# Interface review of a minibinder for a Rhabditina PH domain-containing protein

A phenylalanine on a helix near the target's C-terminus marks this site, which also takes in a strand edge, nearby loops and the N-terminal segment. The target is a PH domain-containing protein from Rhabditina, and the design is a 75-residue minibinder. All structures and outcomes here come from computation, with nothing measured in an experiment.

Target sequence: MLGNANSLCRLGSDSTFERRFAGSLQLQQDFRWRPAYGVLKANLLFLYNRAEEEQNQGAPFLLLIIEDCFIELCDENKIGKDFTFEIKFKTTGRSFVFAAEDFKSLGRWVSLLTISPMDYIQLSKQSFSEQIEQGQIRTLETKQ

Starting binder: ERERERERERAFLFLYDFFSNNFGDEVAEFFAPAFDELAASNGSFKDGGVKIEYDASPESLRAVFLFLFFSFRRR

Backbone model:
């Protein structure tokens, strides 16, 4: 049932879905900094191993859905890395630490991630209702 | 363990009630197995080599389900 990650991967490389921002990031993983290419579309942050993978319709290795998160600058002296910020999920407590390329890029990432949450419910309700009425979802047509 | 099961049950009921109220019981029942799988993921699942992370809050659960099963474009 949750096997629809291909649909989300397609959104990441879909040129008709507007990018808010993209750029190089490093992800803290296993006490090391993993190079990545970040692509922000709506409230979806796609992480690719390299920019070429996004361009070639490859799969990201990580997708973060930016809802109900704290987005905060890190204490660079404690973490030992410049231009760092944390994305922390409020309910689960999982966190992801990134390093941007420079101070300007750090500001862009934090600003855009902070305003990325949005209310998809109205748009989704209309799209979902249309798919039911068009028979793309076989739930009601057999019982009416 | 018990706290995790309560959280899973709350997430399932939230999804079920949301879809039942907006689209009817038959739609909610059709998707109930998917709600259960999403509730069991507890904010993280992996499919096709992609790790997907989300908050498991009510708003995030709705967003993940809608992205997984329906497409729409940001305006």
């Amino acid at each position: 049932m949750l096997g629809n990650a291909n649909s989300l991967c397609r959104l990441g490389s879909d040129s008709t879905f507007e990018r808010r921002f993209a750029g190089s990031l490093q992800l803290q993983q296993d006490f090391r900094w993993r190079p990545a290419y970040g692509v922000l579309k709506a409230n979806l942050l796609f992480l690719y191993n390299r920019a070429e993978e996004e361009q070639n319709q490859g799969a990201p290795f990580l997708l973060l859905i930016i809802e109900d998160c704290f987005i905060e600058l890190c204490d660079e002296n404690k973490i030992g890395k410049d231009f760092t910020f944390e994305i922390k999920f409020k309910t689960t407590g999982r966190s992801f630490v990134f390093a941007a390329e420079d101070f300007k890029s750090l500001g862009r990432w934090v600003s855009l991630l902070t305003i990325s949450p949005m209310d998809y419910i109205q748009l989704s309700k209309q799209s979902f209702s249309e798919q039911i009425e068009q028979g793309q979802i076989r739930t009601l047509e057999t019982k009416q | 363990e018990r706290e995790r099961e309560r959280e899973r049950e709350r997430a399932f009921l939230f999804l079920y009630d949301f879809f039942s109220n907006n689209f009817g019981d038959e739609v909610a029942e059709f998707f109930a197995p998917a709600f259960d799988e999403l509730a069991a993921s507890n904010g993280s699942f992996k499919d096709g080599g992609v790790k997907i992370e989300y908050d498991a809050s009510p708003e995030s659960l709705r967003a993940v389900f809608l992205f997984l099963f329906f497409s729409f474009r940001r305006r």

The binder's first two helices gather around that phenylalanine, target Phe128. Its second strand pairs with target Phe61, Leu63 and Ile65, and its third helix lies against target Leu8 and Ser124. Each candidate is built from and compared with the reference, the best design so far.

## The N-terminal segment, strand edge and third helix

The first candidate combines Asp47Ala and Gly48Asp, and predicted binding is improved. Binder Ala47 still touches target Ala5 but gives up the aspartate's hydrogen bond to that backbone, while the new Asp48 grazes target Asn6. Binder Phe45 and Leu68 also reach target Ala5, suggesting a closer fit. Neither mutation can be credited alone, and both enter the reference.

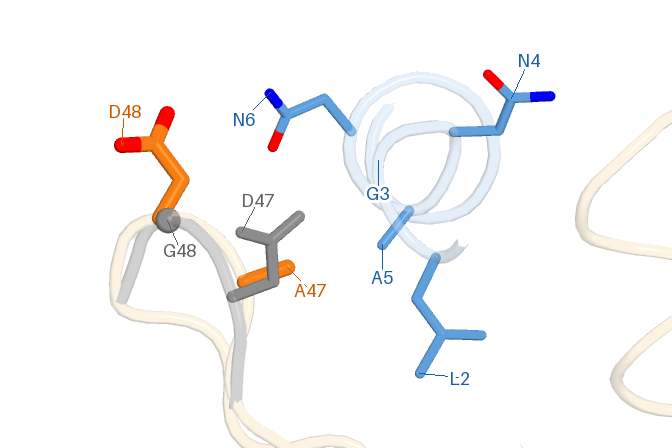
Asp47Ala and Gly48Asp near target Ala5 and Asn6, with old side chains gray, new ones orange and target residues blue. In every panel, a dashed line is a polar contact in that particular model; a bond that most other predictions lack is treated as absent in the text.

Glu53Asp with Phe69Trp is predicted to be strongly deleterious. In the reference, binder Glu53 forms a salt bridge from the second strand to target Arg94, and Phe69, on the third helix, meets target Met1, Phe128 and Ile137. The candidate cannot be placed reliably on the target. A shortened acid or an oversized ring could be responsible.

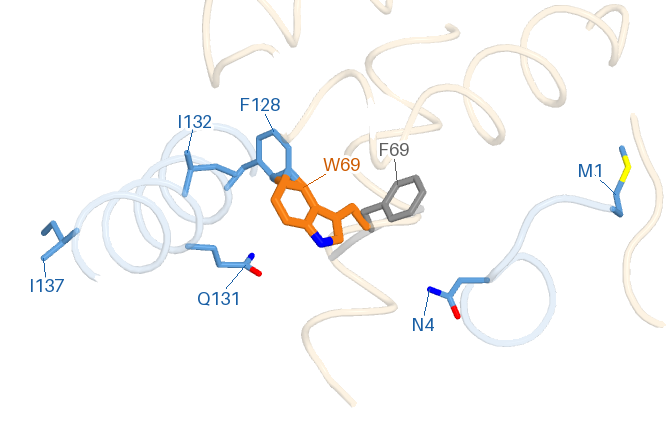
Phe69Trp with target Met1, Phe128, Gln131 and Ile137.

Glu53Leu reduces predicted binding. Leucine keeps the backbone pairing with target Leu63 and Ile65 and adds contact with target Leu62, but it cannot form the salt bridge to target Arg94. Binder Lys51 also loses its backbone hydrogen bond to target Phe61. The extra hydrophobic contact apparently does not repay these losses.

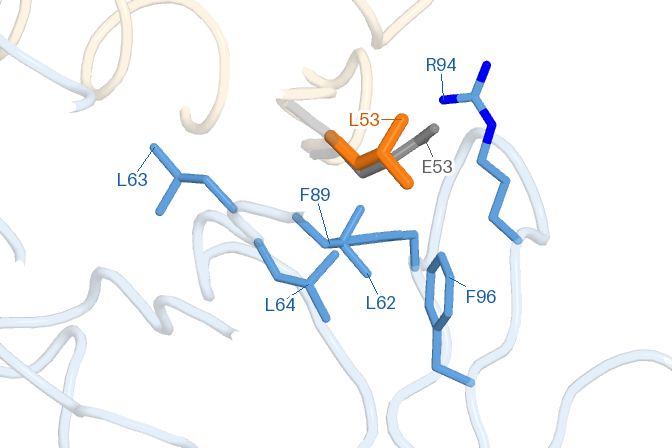
Glu53Leu with target Leu62, Leu64, Arg94 and Phe96.

Phe69Leu is predicted to be neutral and is not kept. The smaller side chain leaves target Met1 and Ile137, while contact with target Phe128 and a backbone hydrogen bond to target Gln131 persist. A new hydrogen bond from binder Ser71 to target Ser7 may offset the lost packing.

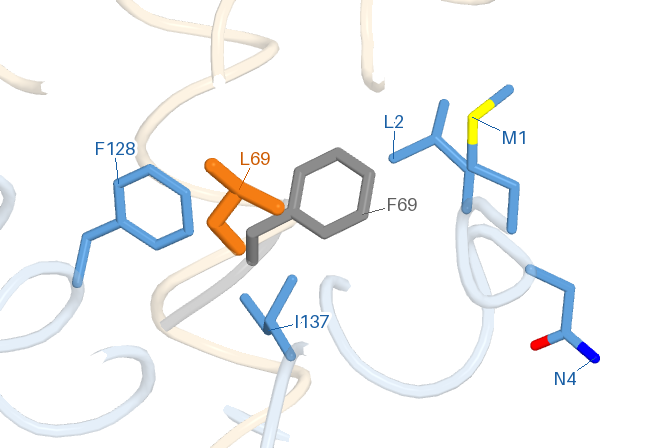
Phe69Leu with target Met1, Phe128 and Ile137.

## The loops flanking the binder's first strand

With Asn42Gln, predicted binding is essentially unchanged, and the reference keeps asparagine. Either residue hydrogen-bonds to target Arg94 through its backbone, which probably explains why a longer side chain matters little.

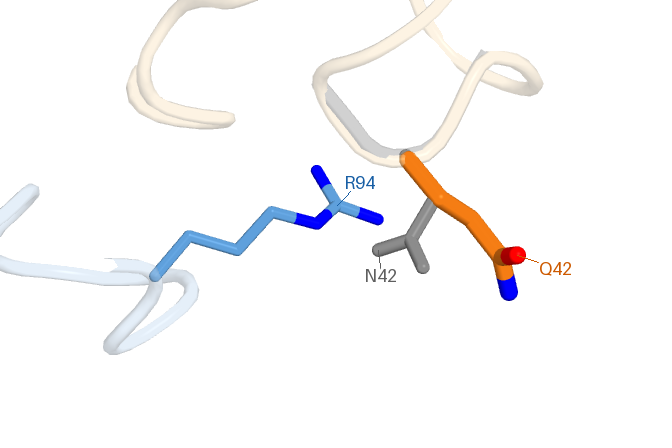
Asn42Gln beside target Arg94.

Asp48Lys is predicted to be strongly deleterious. Lysine rests against target Asn6, which the aspartate only brushes, while binder Phe30 loses contact with target Thr139. The charge reversal may be unfavorable in this loop, but the local contacts do not explain so large a drop.

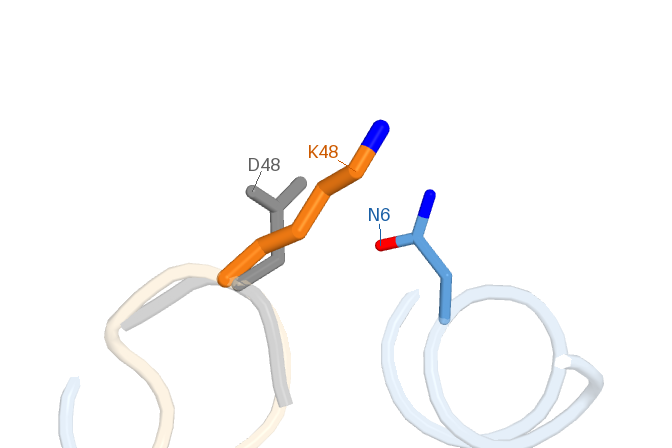
Asp48Lys beside target Asn6.

## The helical faces and the adjoining strand

Pairing Phe23Met with Ala63Lys sharply reduces predicted binding. Binder Phe23, on the first helix, covers target Lys125, Phe128 and Ser129, whereas methionine finds no lasting contact. On the third helix, Lys63 gains a salt bridge to target Asp68 where alanine hardly reached the target. The binder shifts, and its Phe19 and Asn22 lose contacts too. The missing ring, the bulky lysine or both may displace it.

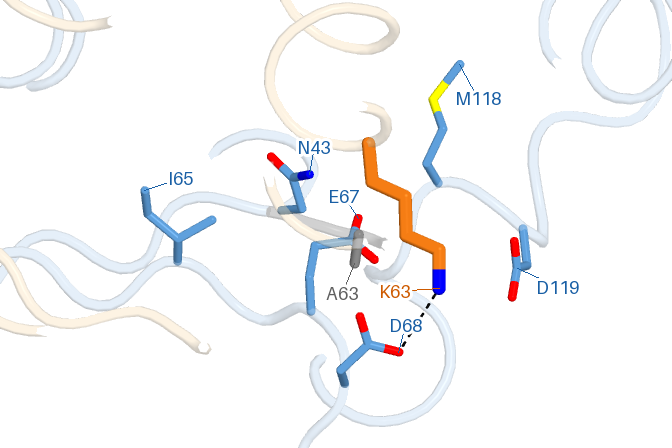
Ala63Lys with target Asn43, Ile65, Glu67 and Asp68.

Phe67His is predicted to be beneficial and joins the reference. On the binder's third helix, phenylalanine lies against target Leu8, Ala42, Asn43 and Leu44. Histidine stays against the leucines and adds hydrogen bonds to target Asn43 and Tyr120. A ring with polar nitrogens seems better suited to this partly polar patch.

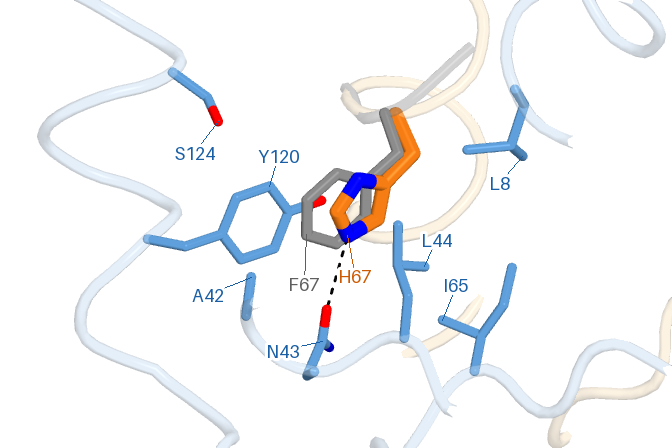
Phe67His with target Leu8, Asn43, Leu44 and Tyr120.

Glu53Leu, now made in the His67 reference, greatly reduces predicted binding. Leucine again touches target Leu62 at the cost of the salt bridge to target Arg94, and binder Lys51 again unpairs from target Phe61. New hydrogen bonds from binder Ser60 to target Glu67 and Asp68 do not appear to compensate.

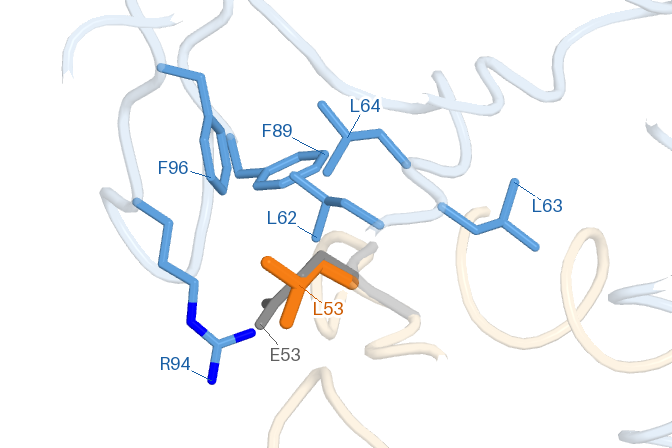
Glu53Leu beside target Leu62, Leu63, Leu64 and Arg94.

## The second helix and the target's C-terminal region

Glu29Phe is predicted to be strongly deleterious. Neither residue at this second-helix position makes a persistent target contact, yet binder Phe19 comes away from target Phe128. The effect is presumably indirect, perhaps because replacing a charge with a large hydrophobic ring alters how the helices settle.

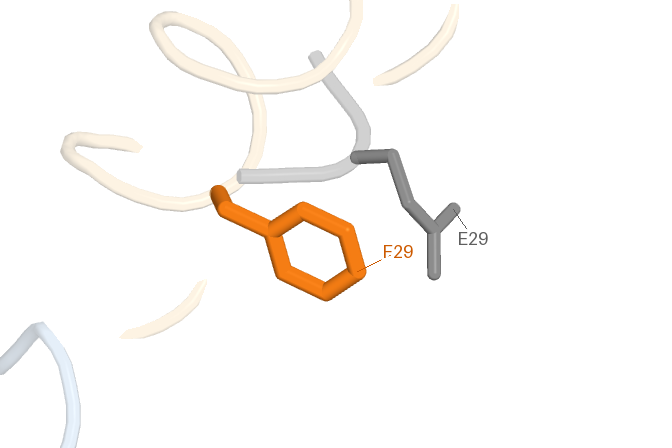
Glu29Phe, with the old binder overlaid on the new pose and no target residue near enough to draw.

Predicted binding is also much reduced by Phe31Gln. Binder Phe31 sits against target Phe128 and Ile137, and the polar glutamine holds neither. The binder moves, pulling its Asn22 and Phe23 off target Lys125. This suggests that the ring helps seat the first helix as well as its own.

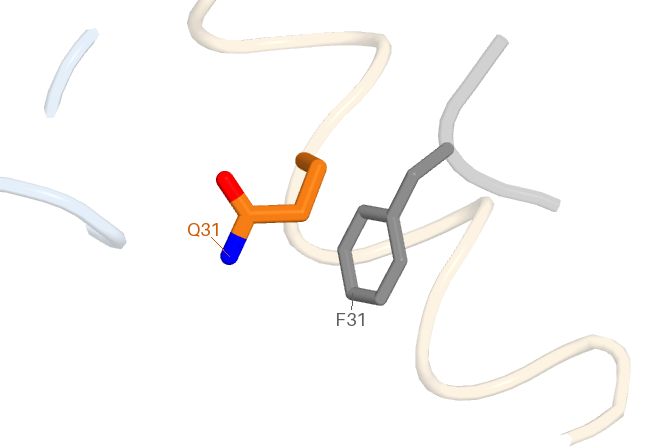
Phe31Gln, with the old binder superposed on the new pose and no target residue in drawing range.

Arg73Leu improves predicted binding and is carried forward. Near the end of the binder's third helix, arginine has no stable partner, while leucine lies against target Gln131. Binder Phe23, Val27 and Phe30 gain contacts with target Ile132, Phe128 and Leu140, respectively. Although binder Ile52 and Arg62 give up some packing, the compact nonpolar side chain appears to help the helices close around this region.

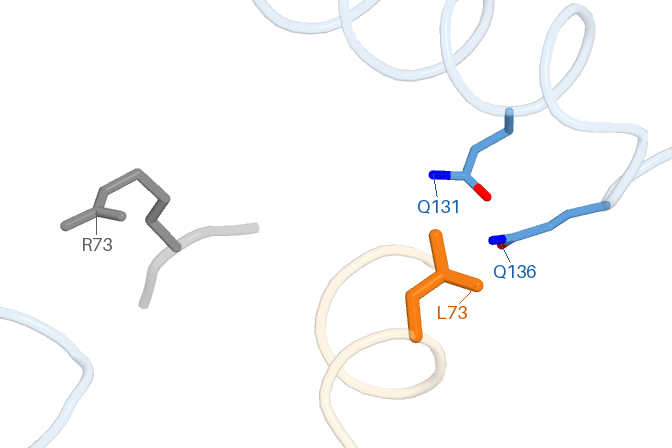
Arg73Leu near target Gln131 and Gln136, with the old binder overlaid on the new pose.

## The outer contacts and the paired strand

Together, Phe18Asp and Tyr54Phe are predicted to be strongly deleterious. Binder position 18 has no sustained target contact before or after, and either ring at loop position 54 touches target Ile65. Binder Val27, however, loses target Phe128 and Ile132. Aspartate may disturb the first helix, but the missing tyrosine hydroxyl cannot be ruled out.

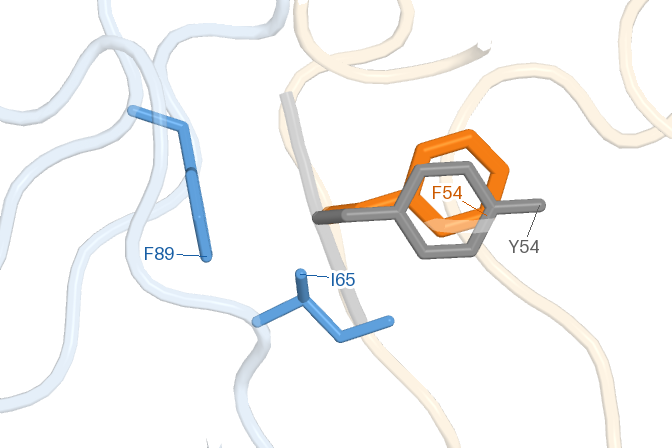
Tyr54Phe with target Ile65 and Phe89.

In the candidate carrying Phe30Met and Leu38Phe, predicted binding is greatly reduced. On the second helix, binder Phe30 reaches target Leu140, Glu141 and Gln144, and binder Leu38 meets target Leu2. Neither replacement keeps a steady hold on the target, so either mutation could account for the decline.

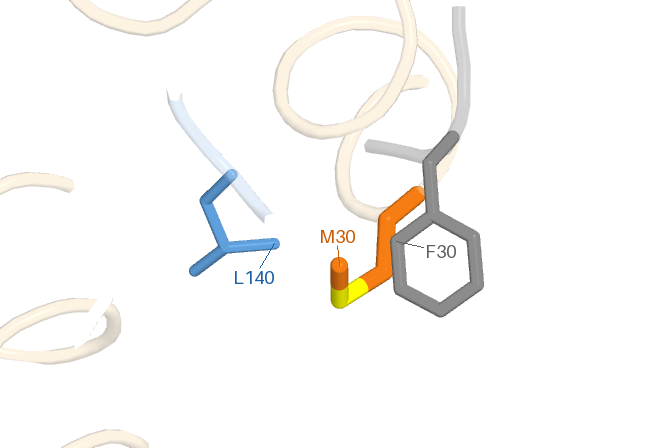
Phe30Met near target Leu140, with the old binder laid over the new pose.

Made in the Leu73 reference, Glu53Leu is predicted to be deleterious. Leucine contacts target Leu62, Leu64 and Phe96, but the salt bridge to target Arg94 and the pairing of binder Lys51 with target Phe61 disappear once more. The recurrence suggests that glutamate helps hold the strand in place.

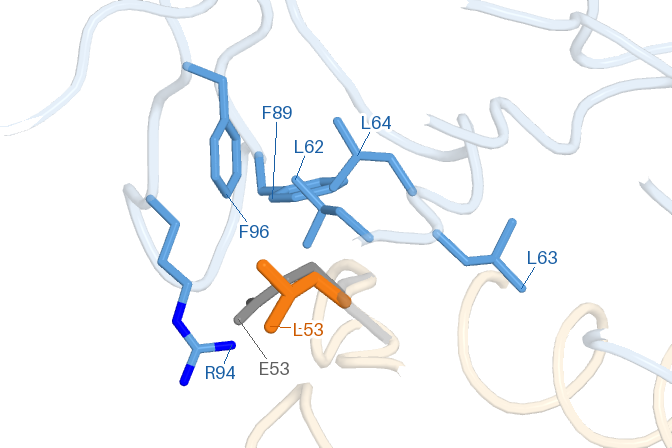
Glu53Leu with target Leu64, Phe89, Arg94 and Phe96.

Phe30Asn sharply reduces predicted binding. The small polar side chain abandons the ring's contacts with target Leu140, Glu141 and Gln144. Binder Val27 also leaves target Phe128 and Ile132, and binder Phe31 leaves target Ile137. This mutation alone therefore seems enough to loosen the second helix from the target.

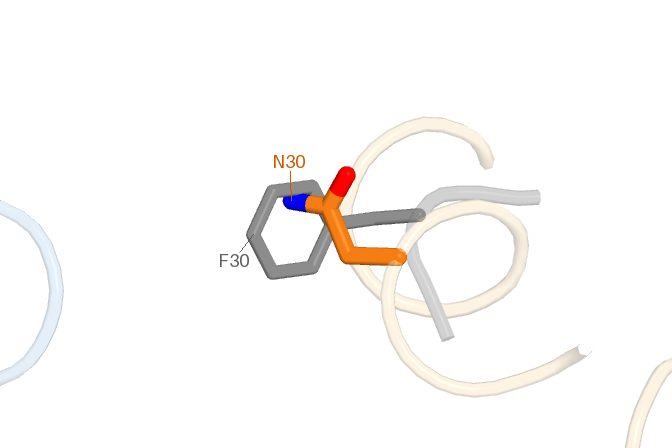
Phe30Asn, with the old binder overlaid on the new pose and no target residue close enough to show.

## The whole interface

The best design carries Asp47Ala, Gly48Asp, Phe67His and Arg73Leu. Its predicted binding is greatly improved over the start, and its interface is modelled with confidence.

Final binder: ERERERERERAFLFLYDFFSNNFGDEVAEFFAPAFDELAASNGSFKADGVKIEYDASPESLRAVFLHLFFSFLRR

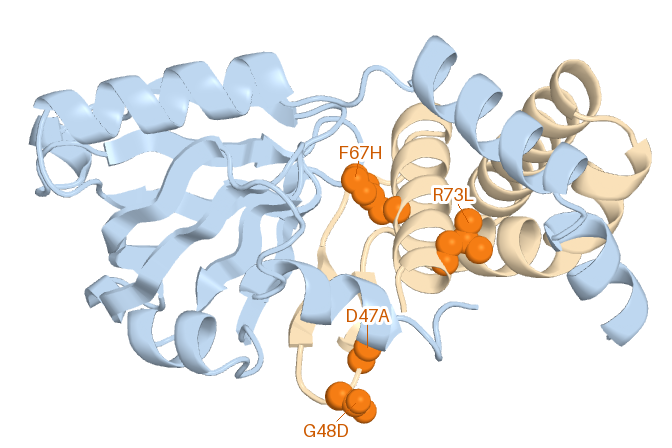
The final complex, with the target pale blue, the binder pale orange and side chains that differ from the start as orange spheres.

The predictions favor a hydrophobic face against the target's C-terminal region, centered on target Phe128. Binder Phe30 and Phe31 have the clearest support, with Phe23 implicated only through a paired mutation. Leucine suits binder position 73, and position 69 accepts phenylalanine or leucine.

Elsewhere, they favor matched polar groups: binder Glu53 on the paired strand facing target Arg94, and binder His67 beside target Asn43. Binder Ala47 and Asp48 are favored as a pair near target Ala5 and Asn6, while binder position 42 takes asparagine or glutamine.

On the binder, the predictions argue against polar amides at 30 or 31, leucine at 53 and lysine at 48. They also disfavor phenylalanine at 29, even though that position makes no lasting contact with the target.